Mutational analysis of a minibinder against adenylyl-sulfate kinase

The target was adenylyl-sulfate kinase, the enzyme that phosphorylates adenosine 5′-phosphosulfate to form the sulfate donor PAPS. The site comprised a helical surface bearing charged and hydrophobic side chains, together with a neighbouring strand and loops. All structures and binding effects described here were computed rather than measured.

Target sequence: MADGTAKGFVLWFTGLSGSGKSTLAEKVAGELRSAGRKVEILDGDEVRTHLCKGLGFSKEGRDTNIRRIGYVAHLLARNGVVAITAAISPYRTIRDENRRLCGDFLEVFVDCPLEECMKRDVKGLYKKALAGEIPQFTGVSDPYEPPEKAEVVVRTAEESIEESARKILAAIRAHGYLA

Starting binder, 66 residues: MSEDERWYERLDELVELLIRLGFEPYSLARIAKLVLSSEEAFDEILEKLREGEPKEVVEEVVRKYQ

Structure prediction before any mutation:
Amino acid sequence: MADGTAKGFVLWFTGLSGSGKSTLAEKVAGELRSAGRKVEILDGDEVRTHLCKGLGFSKEGRDTNIRRIGYVAHLLARNGVVAITAAISPYRTIRDENRRLCGDFLEVFVDCPLEECMKRDVKGLYKKALAGEIPQFTGVSDPYEPPEKAEVVVRTAEESIEESARKILAAIRAHGYLA
Amino acid sequence: MSEDERWYERLDELVELLIRLGFEPYSLARIAKLVLSSEEAFDEILEKLREGEPKEVVEEVVRKYQ
Repeated sequence: MADGTAKGFVLWFTGLSGSGKSTLAEKVAGELRSAGRKVEILDGDEVRTHLCKGLGFSKEGRDTNIRRIGYVAHLLARNGVVAITAAISPYRTIRDENRRLCGDFLEVFVDCPLEECMKRDVKGLYKKALAGEIPQFTGVSDPYEPPEKAEVVVRTAEESIEESARKILAAIRAHGYLA
Repeated sequence: MSEDERWYERLDELVELLIRLGFEPYSLARIAKLVLSSEEAFDEILEKLREGEPKEVVEEVVRKYQ
């Protein structure tokens, strides 16, 4: 049962590994849940997904994964749920395809410079990618295409998690998805 | 029919059958999330739905994969 008049929507995070997407997604989800919204975060760790599920690292395999995430996000939103996606989702064309599909869609660009993400390298993924142990790793051996018209840009190298979350929540309110 | 088209058709069928069984929107959403991550869960849940199993049986299968 939906929460009164609240409409579901898709909150689509995009950004490099190590940019803070997952941490921000959890923070924002917590705030939305505290405000009475039903929220689901879709698994968007493409590196872990491809390694664990045997999906190819090709552009086609990545596009398939992101399209499926978008389709499920759309279904959740149509059922009154806030669908948060925290995938890298590196290709602009596929993100824009999902934007058109979903309709009620807010894109959050988690802008952290590659050098800063590499310095942080909390899980050692950049180290492994540079050693050739992870093929087609976004930002190392595969491109990342920043969005040109994201509704929100957060700069996690310069902002606290609280500052970035406030920007995202303000945009959610400004677009009418939260009171 | 491409593999992608088949996947979407299976998902649409799953969602429709869950609605017919009276799954609440949030429960339906969580199941959709689950099957996105697990082909094994997708196959078993859809099989039980296609067999006409009651909601309680489908719920038990969902819990198996959580």

In the starting model, binder helix 1 lay against target R68, Y71 and L75. Helix 2 covered the strand region around target E40 and a hydrophobic patch including L42, I69, V72, L76 and V81. From helix 3, binder E39 formed a salt bridge with target R68. This binder served as the first working design.

Round 1. Versus the working design, the A32I variant was predicted to be a much weaker binder. In helix 2, A32 had only grazed target V72 and L76. Isoleucine rested against both, but binder L36 lost contact with target R68 and I69, suggesting that the added bulk displaced its neighbour. Alanine was retained.

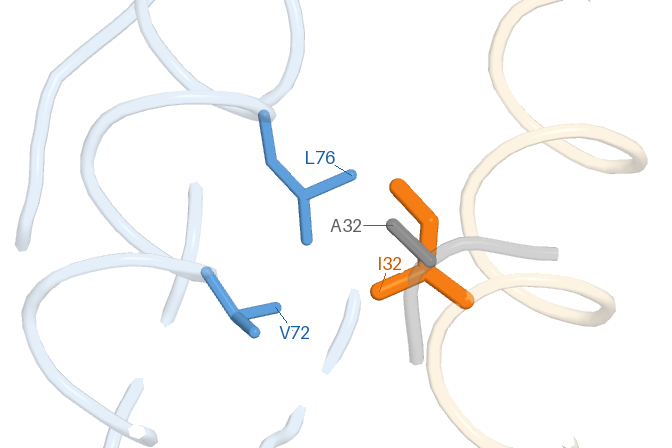
A32I is shown with target V72 and L76, with the old side chain in gray, the new one in orange and target residues in blue. The close-ups each come from a single predicted structure, whose polar contacts are dashed; the text follows the consensus of the predictions, so the two can differ.

Round 2. The mutation W7F was made, and the computed outcome for binding was a steep decline. Both tryptophan and phenylalanine lay against target R68 from this helix 1 position, so the contacts did not explain the loss. The larger indole may have covered the arginine better. W7 was kept.

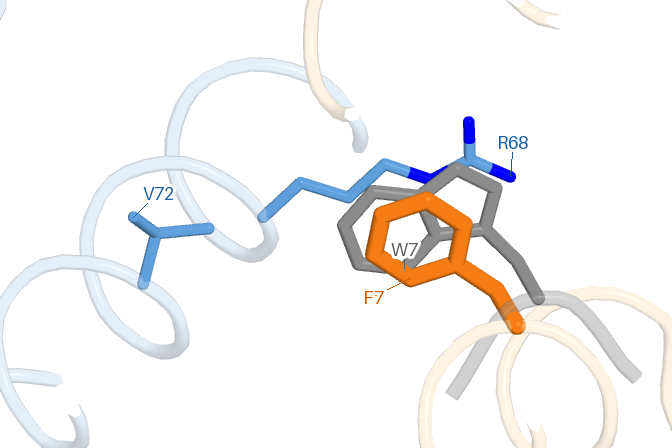
W7F is shown with target R68 and V72.

Round 3. With R30K, the binder was expected to bind about as tightly. R30, in helix 2, had leaned on target E40 and formed a salt bridge with it, whereas lysine scarcely reached it. That bridge appeared dispensable, perhaps because binder K33 also paired with E40. The mutation was not adopted.

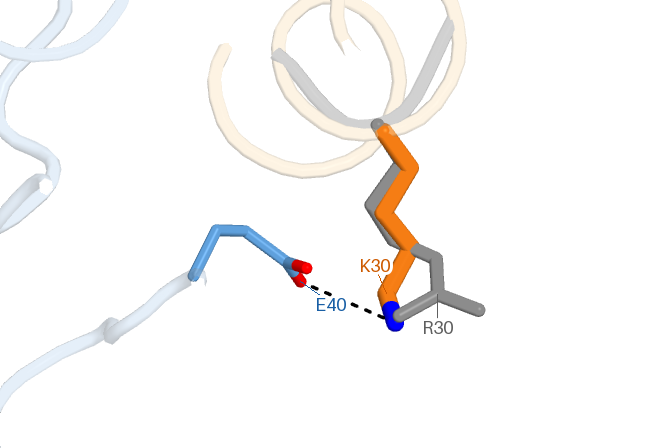
R30K is shown beside target E40.

Round 4. Where L36I was made, predicted affinity fell sharply. From helix 2, leucine had nestled among target L42, R68, I69 and V72, but isoleucine retained only V72. The isomers are similarly hydrophobic, so leucine's shape and reach probably made the difference. L36 stayed.

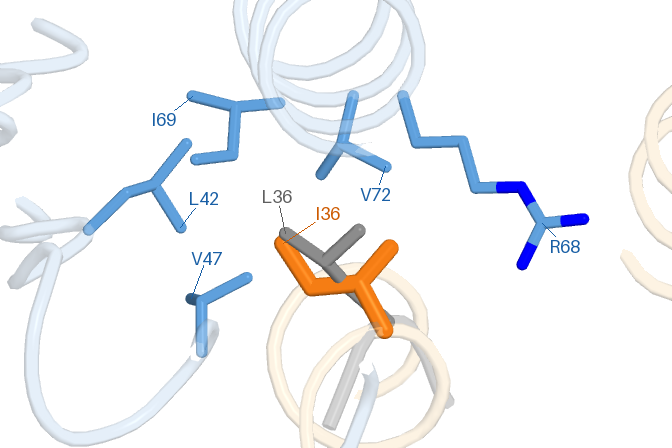
L36I is shown with target L42, V47, R68, I69 and V72.

Round 5. Computed against the working design, K33I was negative for binding. Isoleucine preserved this helix 2 position's contacts with target E40 and L42, but lost the salt bridge to E40 and the hydrogen bond to the backbone of target I41. The lysine amine thus seemed to anchor the helix to the strand, and K33 was retained.

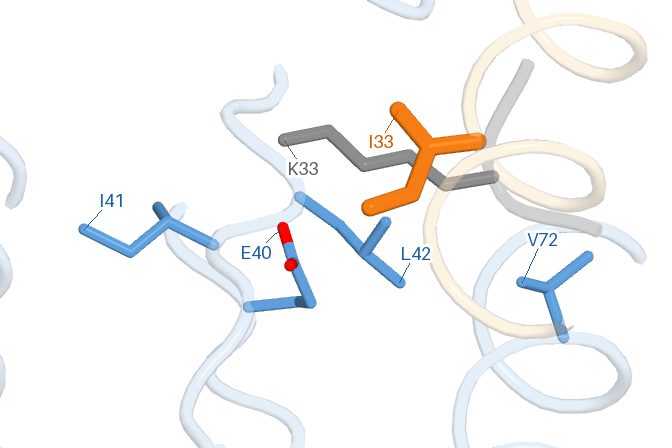
K33I is shown with target E40, I41, L42 and V72.

Round 6. The binder was changed by S37G, and an enhancement of modelled binding followed. S37, in helix 2, had made no stable contact with the target, whereas the glycine backbone formed a hydrogen bond to target H50. Glycine's small size and conformational freedom may have allowed a closer approach. S37G entered the working design.

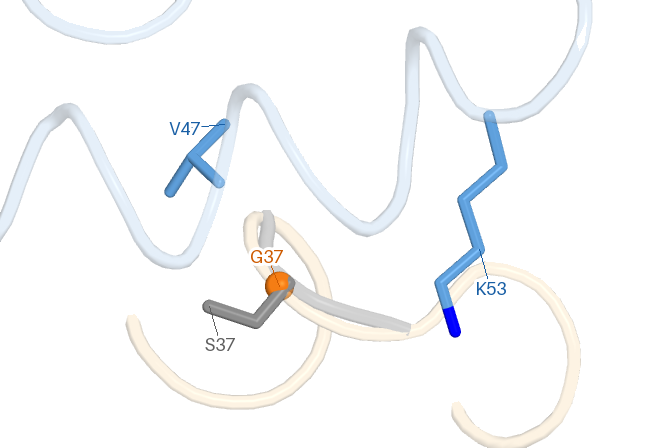
S37G is shown with target V47 and K53.

Round 7. Relative to the working design, P25N/Y26G was predicted to be by far the weaker binder. In helix 2, asparagine replaced proline's packing against target N79 with a hydrogen bond to that residue's backbone. Y26 had contacted target K38 and E40, hydrogen bonding to the latter, while glycine only brushed E40. Binder D4 and Y8 also lost interactions with target R68, and binder R30 lost its packing against target E40. The effects of the two mutations could not be separated, and neither was kept.

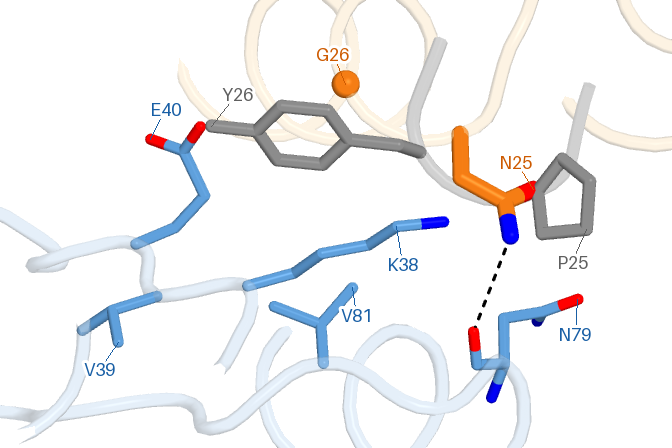
P25N/Y26G is shown with target K38, V39, E40, N79 and V81.

Round 8. L36M was introduced, and the predicted result was a large decline in binding. Methionine still met target I69 and V72 but gave up leucine's contacts with L42, V47 and R68. The salt bridge from binder D4 to target R68 also disappeared, as did the packing of binder R30 against target E40. A flexible, unbranched chain apparently filled this patch less well, and leucine remained.

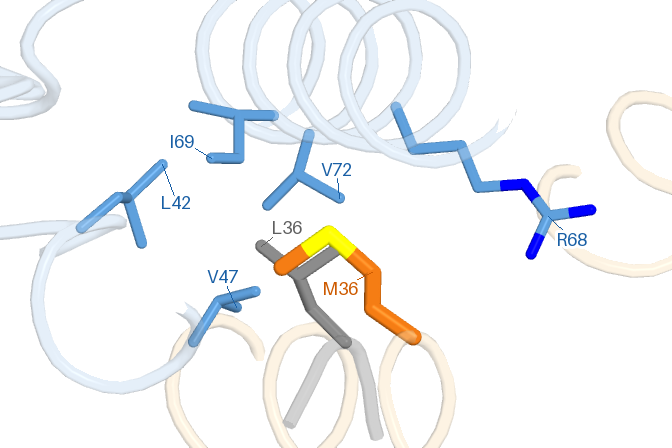
L36M is shown with target L42, V47, R68, I69 and V72.

Round 9. With D12Q/L36Y, the binder was expected to bind much less tightly. In helix 1, the hydrogen bond from D12 to target Y71 gave way to a glancing contact. Y36 hydrogen bonded to target N65 and, through its backbone, to K53. It kept leucine's contacts with target R68, I69 and V72 but not L42 or V47, and binder D4 lost its salt bridge. The new polar bonds evidently did not compensate, although either mutation could have caused the decline. Both were discarded.

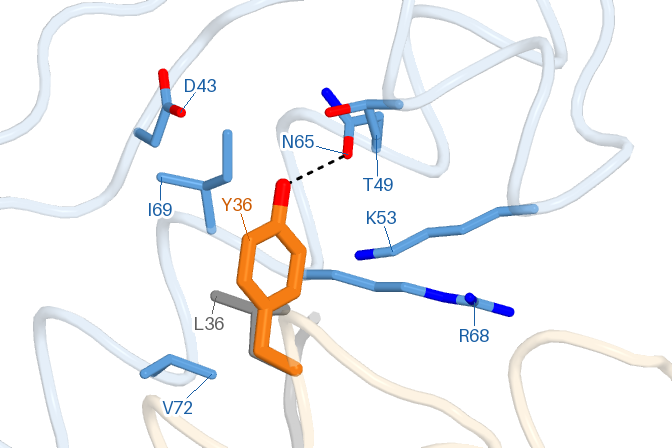
L36Y is shown with target residues including K53, N65, R68, I69 and V72.

Round 10. When W7Y was made, computed affinity dropped steeply. Tyrosine still lay against target R68, and binder L11 gained contact with target V72. However, the salt bridges of binder D4 and R30 were lost, along with the contact between binder P25 and target N79. Together with W7F, this suggested that a single ring could not replace the indole. Tryptophan was retained.

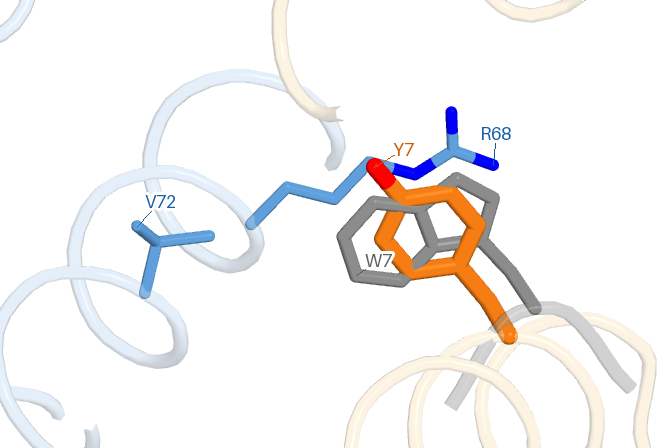
W7Y is shown with target R68 and V72.

Round 11. In the computed comparison with the working design, D12G was strongly negative for binding. Glycine removed the hydrogen bond to target Y71 and made no lasting contact of its own, while binder Y8 came away from target R68. Loss of the carboxylate's pairing with the tyrosine was a likely cause, and glycine may also have loosened helix 1. D12 was kept.

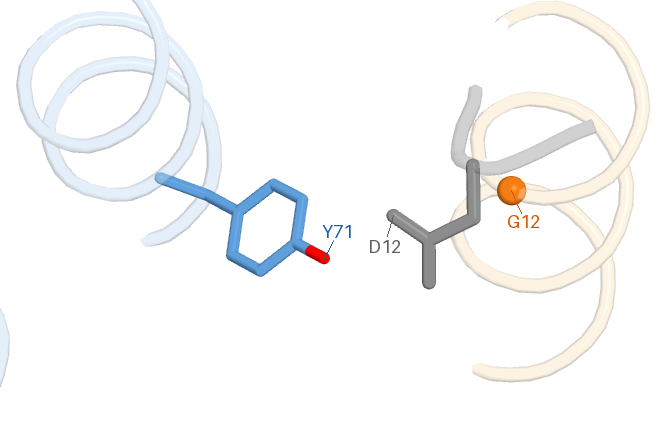
D12G is shown beside target Y71.

Round 12. The binder was altered by L28Q, and severe impairment of predicted binding followed. L28, in helix 2, had rested against target L75, whereas glutamine only skimmed target N79. Binder Y8 again lost contact with target R68. A polar amide was probably a poor partner for the hydrophobic surface at L75, and the mutation was dropped.

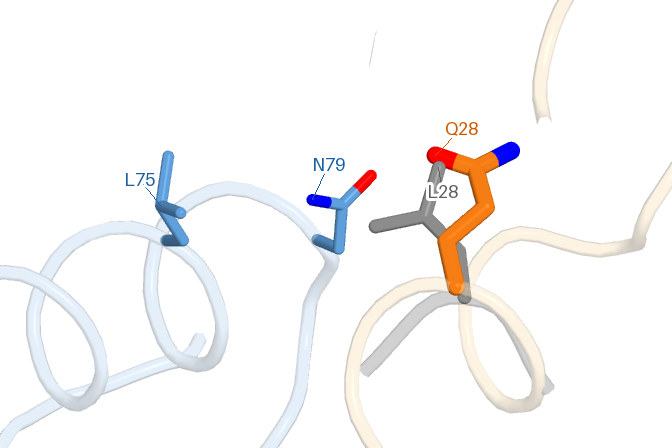
L28Q is shown with target L75 and N79.

Round 13. Versus the working design, the Y8F variant was modelled as the weaker binder. Phenylalanine kept this helix 1 position's contacts with target R68 and Y71 and added R67, but the salt bridge from binder D4 to target R68 was lost. The hydroxyl had shown no hydrogen bond to the target, so its contribution may have been indirect. Y8 stayed.

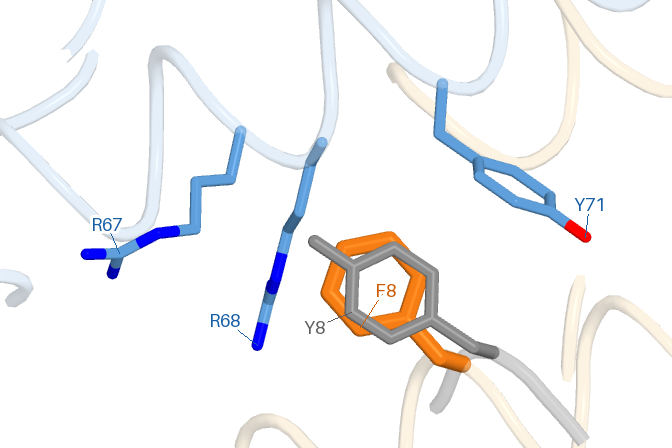
Y8F is shown with target R67, R68 and Y71.

Round 14. The mutation A32L was made, and the computed outcome was a pronounced decline in binding. Alanine had lightly touched target V72, L75 and L76. Leucine pressed against L76, and binder L28 reached target N79, but binder P25 and Y26 lost their interactions with target N79 and E40, respectively. As with A32I, a local gain came with losses along the helix, implying little spare room here. A32 was retained.

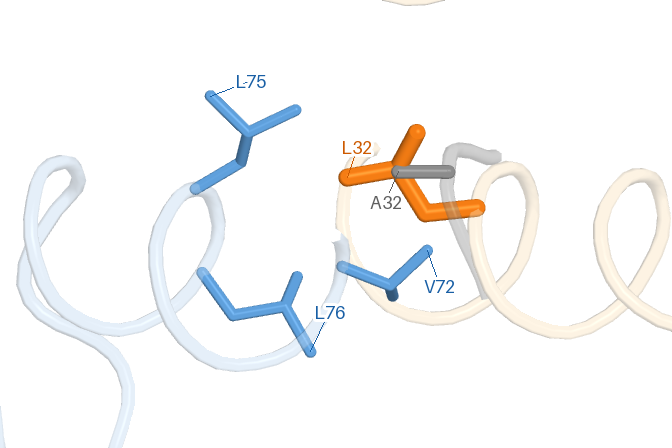
A32L is shown with target V72, L75 and L76.

Round 15. With D4E/E39D, the binder was expected to bind more tightly. In helix 1, E4 formed a salt bridge with target R68, as D4 had. In helix 3, E39 no longer had a stable target contact in the working design, and D39 made none either. Glutamate's longer reach may have eased the pairing with R68, but the contacts neither explained the gain nor assigned it to one mutation. Both were carried forward.

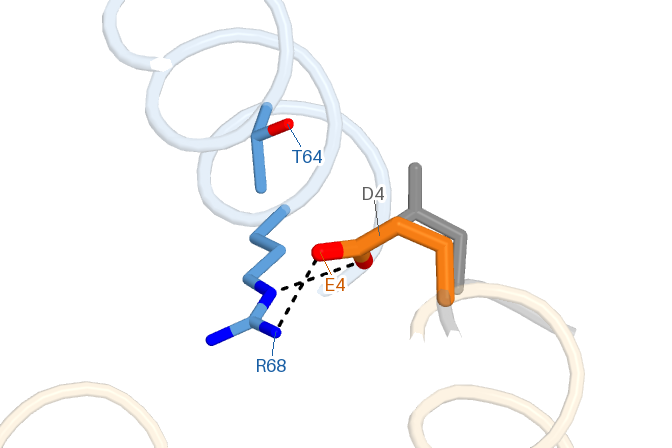
D4E is shown with target T64 and R68.

Round 16. Where A29V was introduced, predicted affinity fell a long way. Valine maintained this helix 2 position's contact with target L76 and added E40. Elsewhere, binder V15, P25 and Y26 lost their packing against target L75, N79 and E40, respectively. As at position 32, on the same helical face, a larger side chain seemed to disturb the seating of the binder. Alanine was kept.

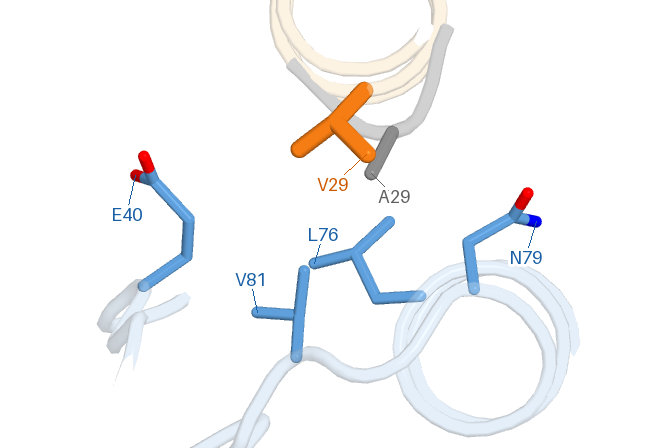
A29V is shown with target E40, L76, N79 and V81.

Round 17. Computed against the working design, D12K/G37A was strongly unfavourable for binding. Lysine lost aspartate's hydrogen bond to target Y71 and hardly met that residue. G37 had by then only grazed target K53, whereas alanine settled against target H50. Binder L11 gained contact with target L75, but binder R30 and L36 lost packing against target E40 and L42, respectively. The D12G result made position 12 a plausible source of the loss, though G37A was not tested alone. Neither mutation was adopted.

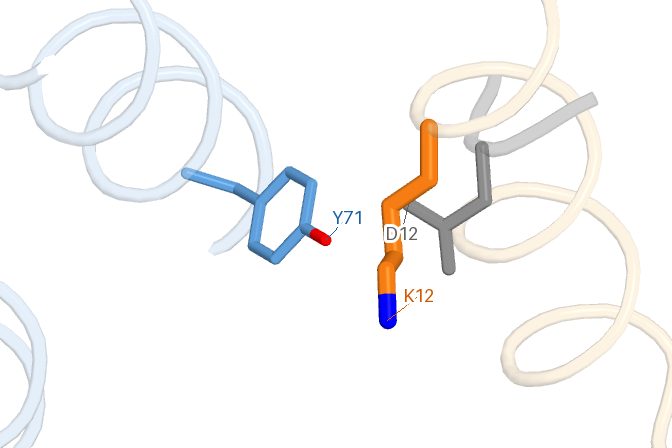
D12K is shown beside target Y71.

Round 18. The binder was changed by Y26L, and predicted binding was enhanced. From helix 2, tyrosine had contacted target K38, E40 and V81 and hydrogen bonded to E40, while leucine kept only K38. In helix 1, binder L11 gained packing against target V72 and L75, and binder D12 against target Y71, although binder V15, P25 and R30 lost contacts. The benefit may therefore have come from a better fit of helix 1 rather than from position 26 directly. Y26L was kept.

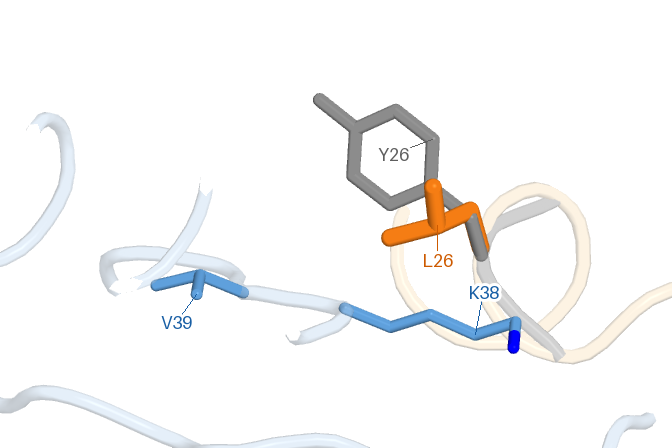
Y26L is shown beside target K38 and V39, with the previous binder superimposed on the new pose.

The best design overall carried D4E/Y26L/S37G/E39D. It was predicted to bind far better than the starting binder, and its interface was modelled with confidence.

Final sequence: MSEEERWYERLDELVELLIRLGFEPLSLARIAKLVLGSDEAFDEILEKLREGEPKEVVEEVVRKYQ

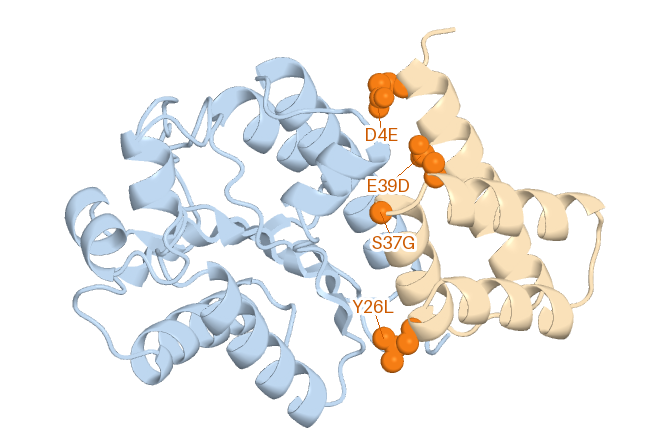
The whole final complex is shown with the target in pale blue, the binder in pale orange and the side chains that differ from the start as orange spheres.

In binder helix 1, the predictions favoured an acidic residue at position 4, tryptophan at 7 and tyrosine at 8 around target R68, with aspartate at 12 hydrogen bonding to target Y71. Binder L11, which was never varied, covered target Y71, V72 and L75. In helix 2, they favoured leucine at 28, small alanines at 29 and 32 facing target L76, lysine at 33 to engage target E40 and the I41 backbone, and leucine specifically at 36 against target R68, I69 and V72. Leucine was preferred to tyrosine at binder position 26 and glycine to serine at 37, while position 30 accepted arginine or lysine. E4 and D39 were supported only as a pair.

The predictions disfavoured added bulk at binder positions 29 and 32, smaller rings at 7, removal of the polar groups at 8, 12 or 33, a polar residue at 28, and differently shaped side chains at 36. A new local contact was a poor guide to predicted affinity, which seemed to depend more on how the two helices sat together on the target.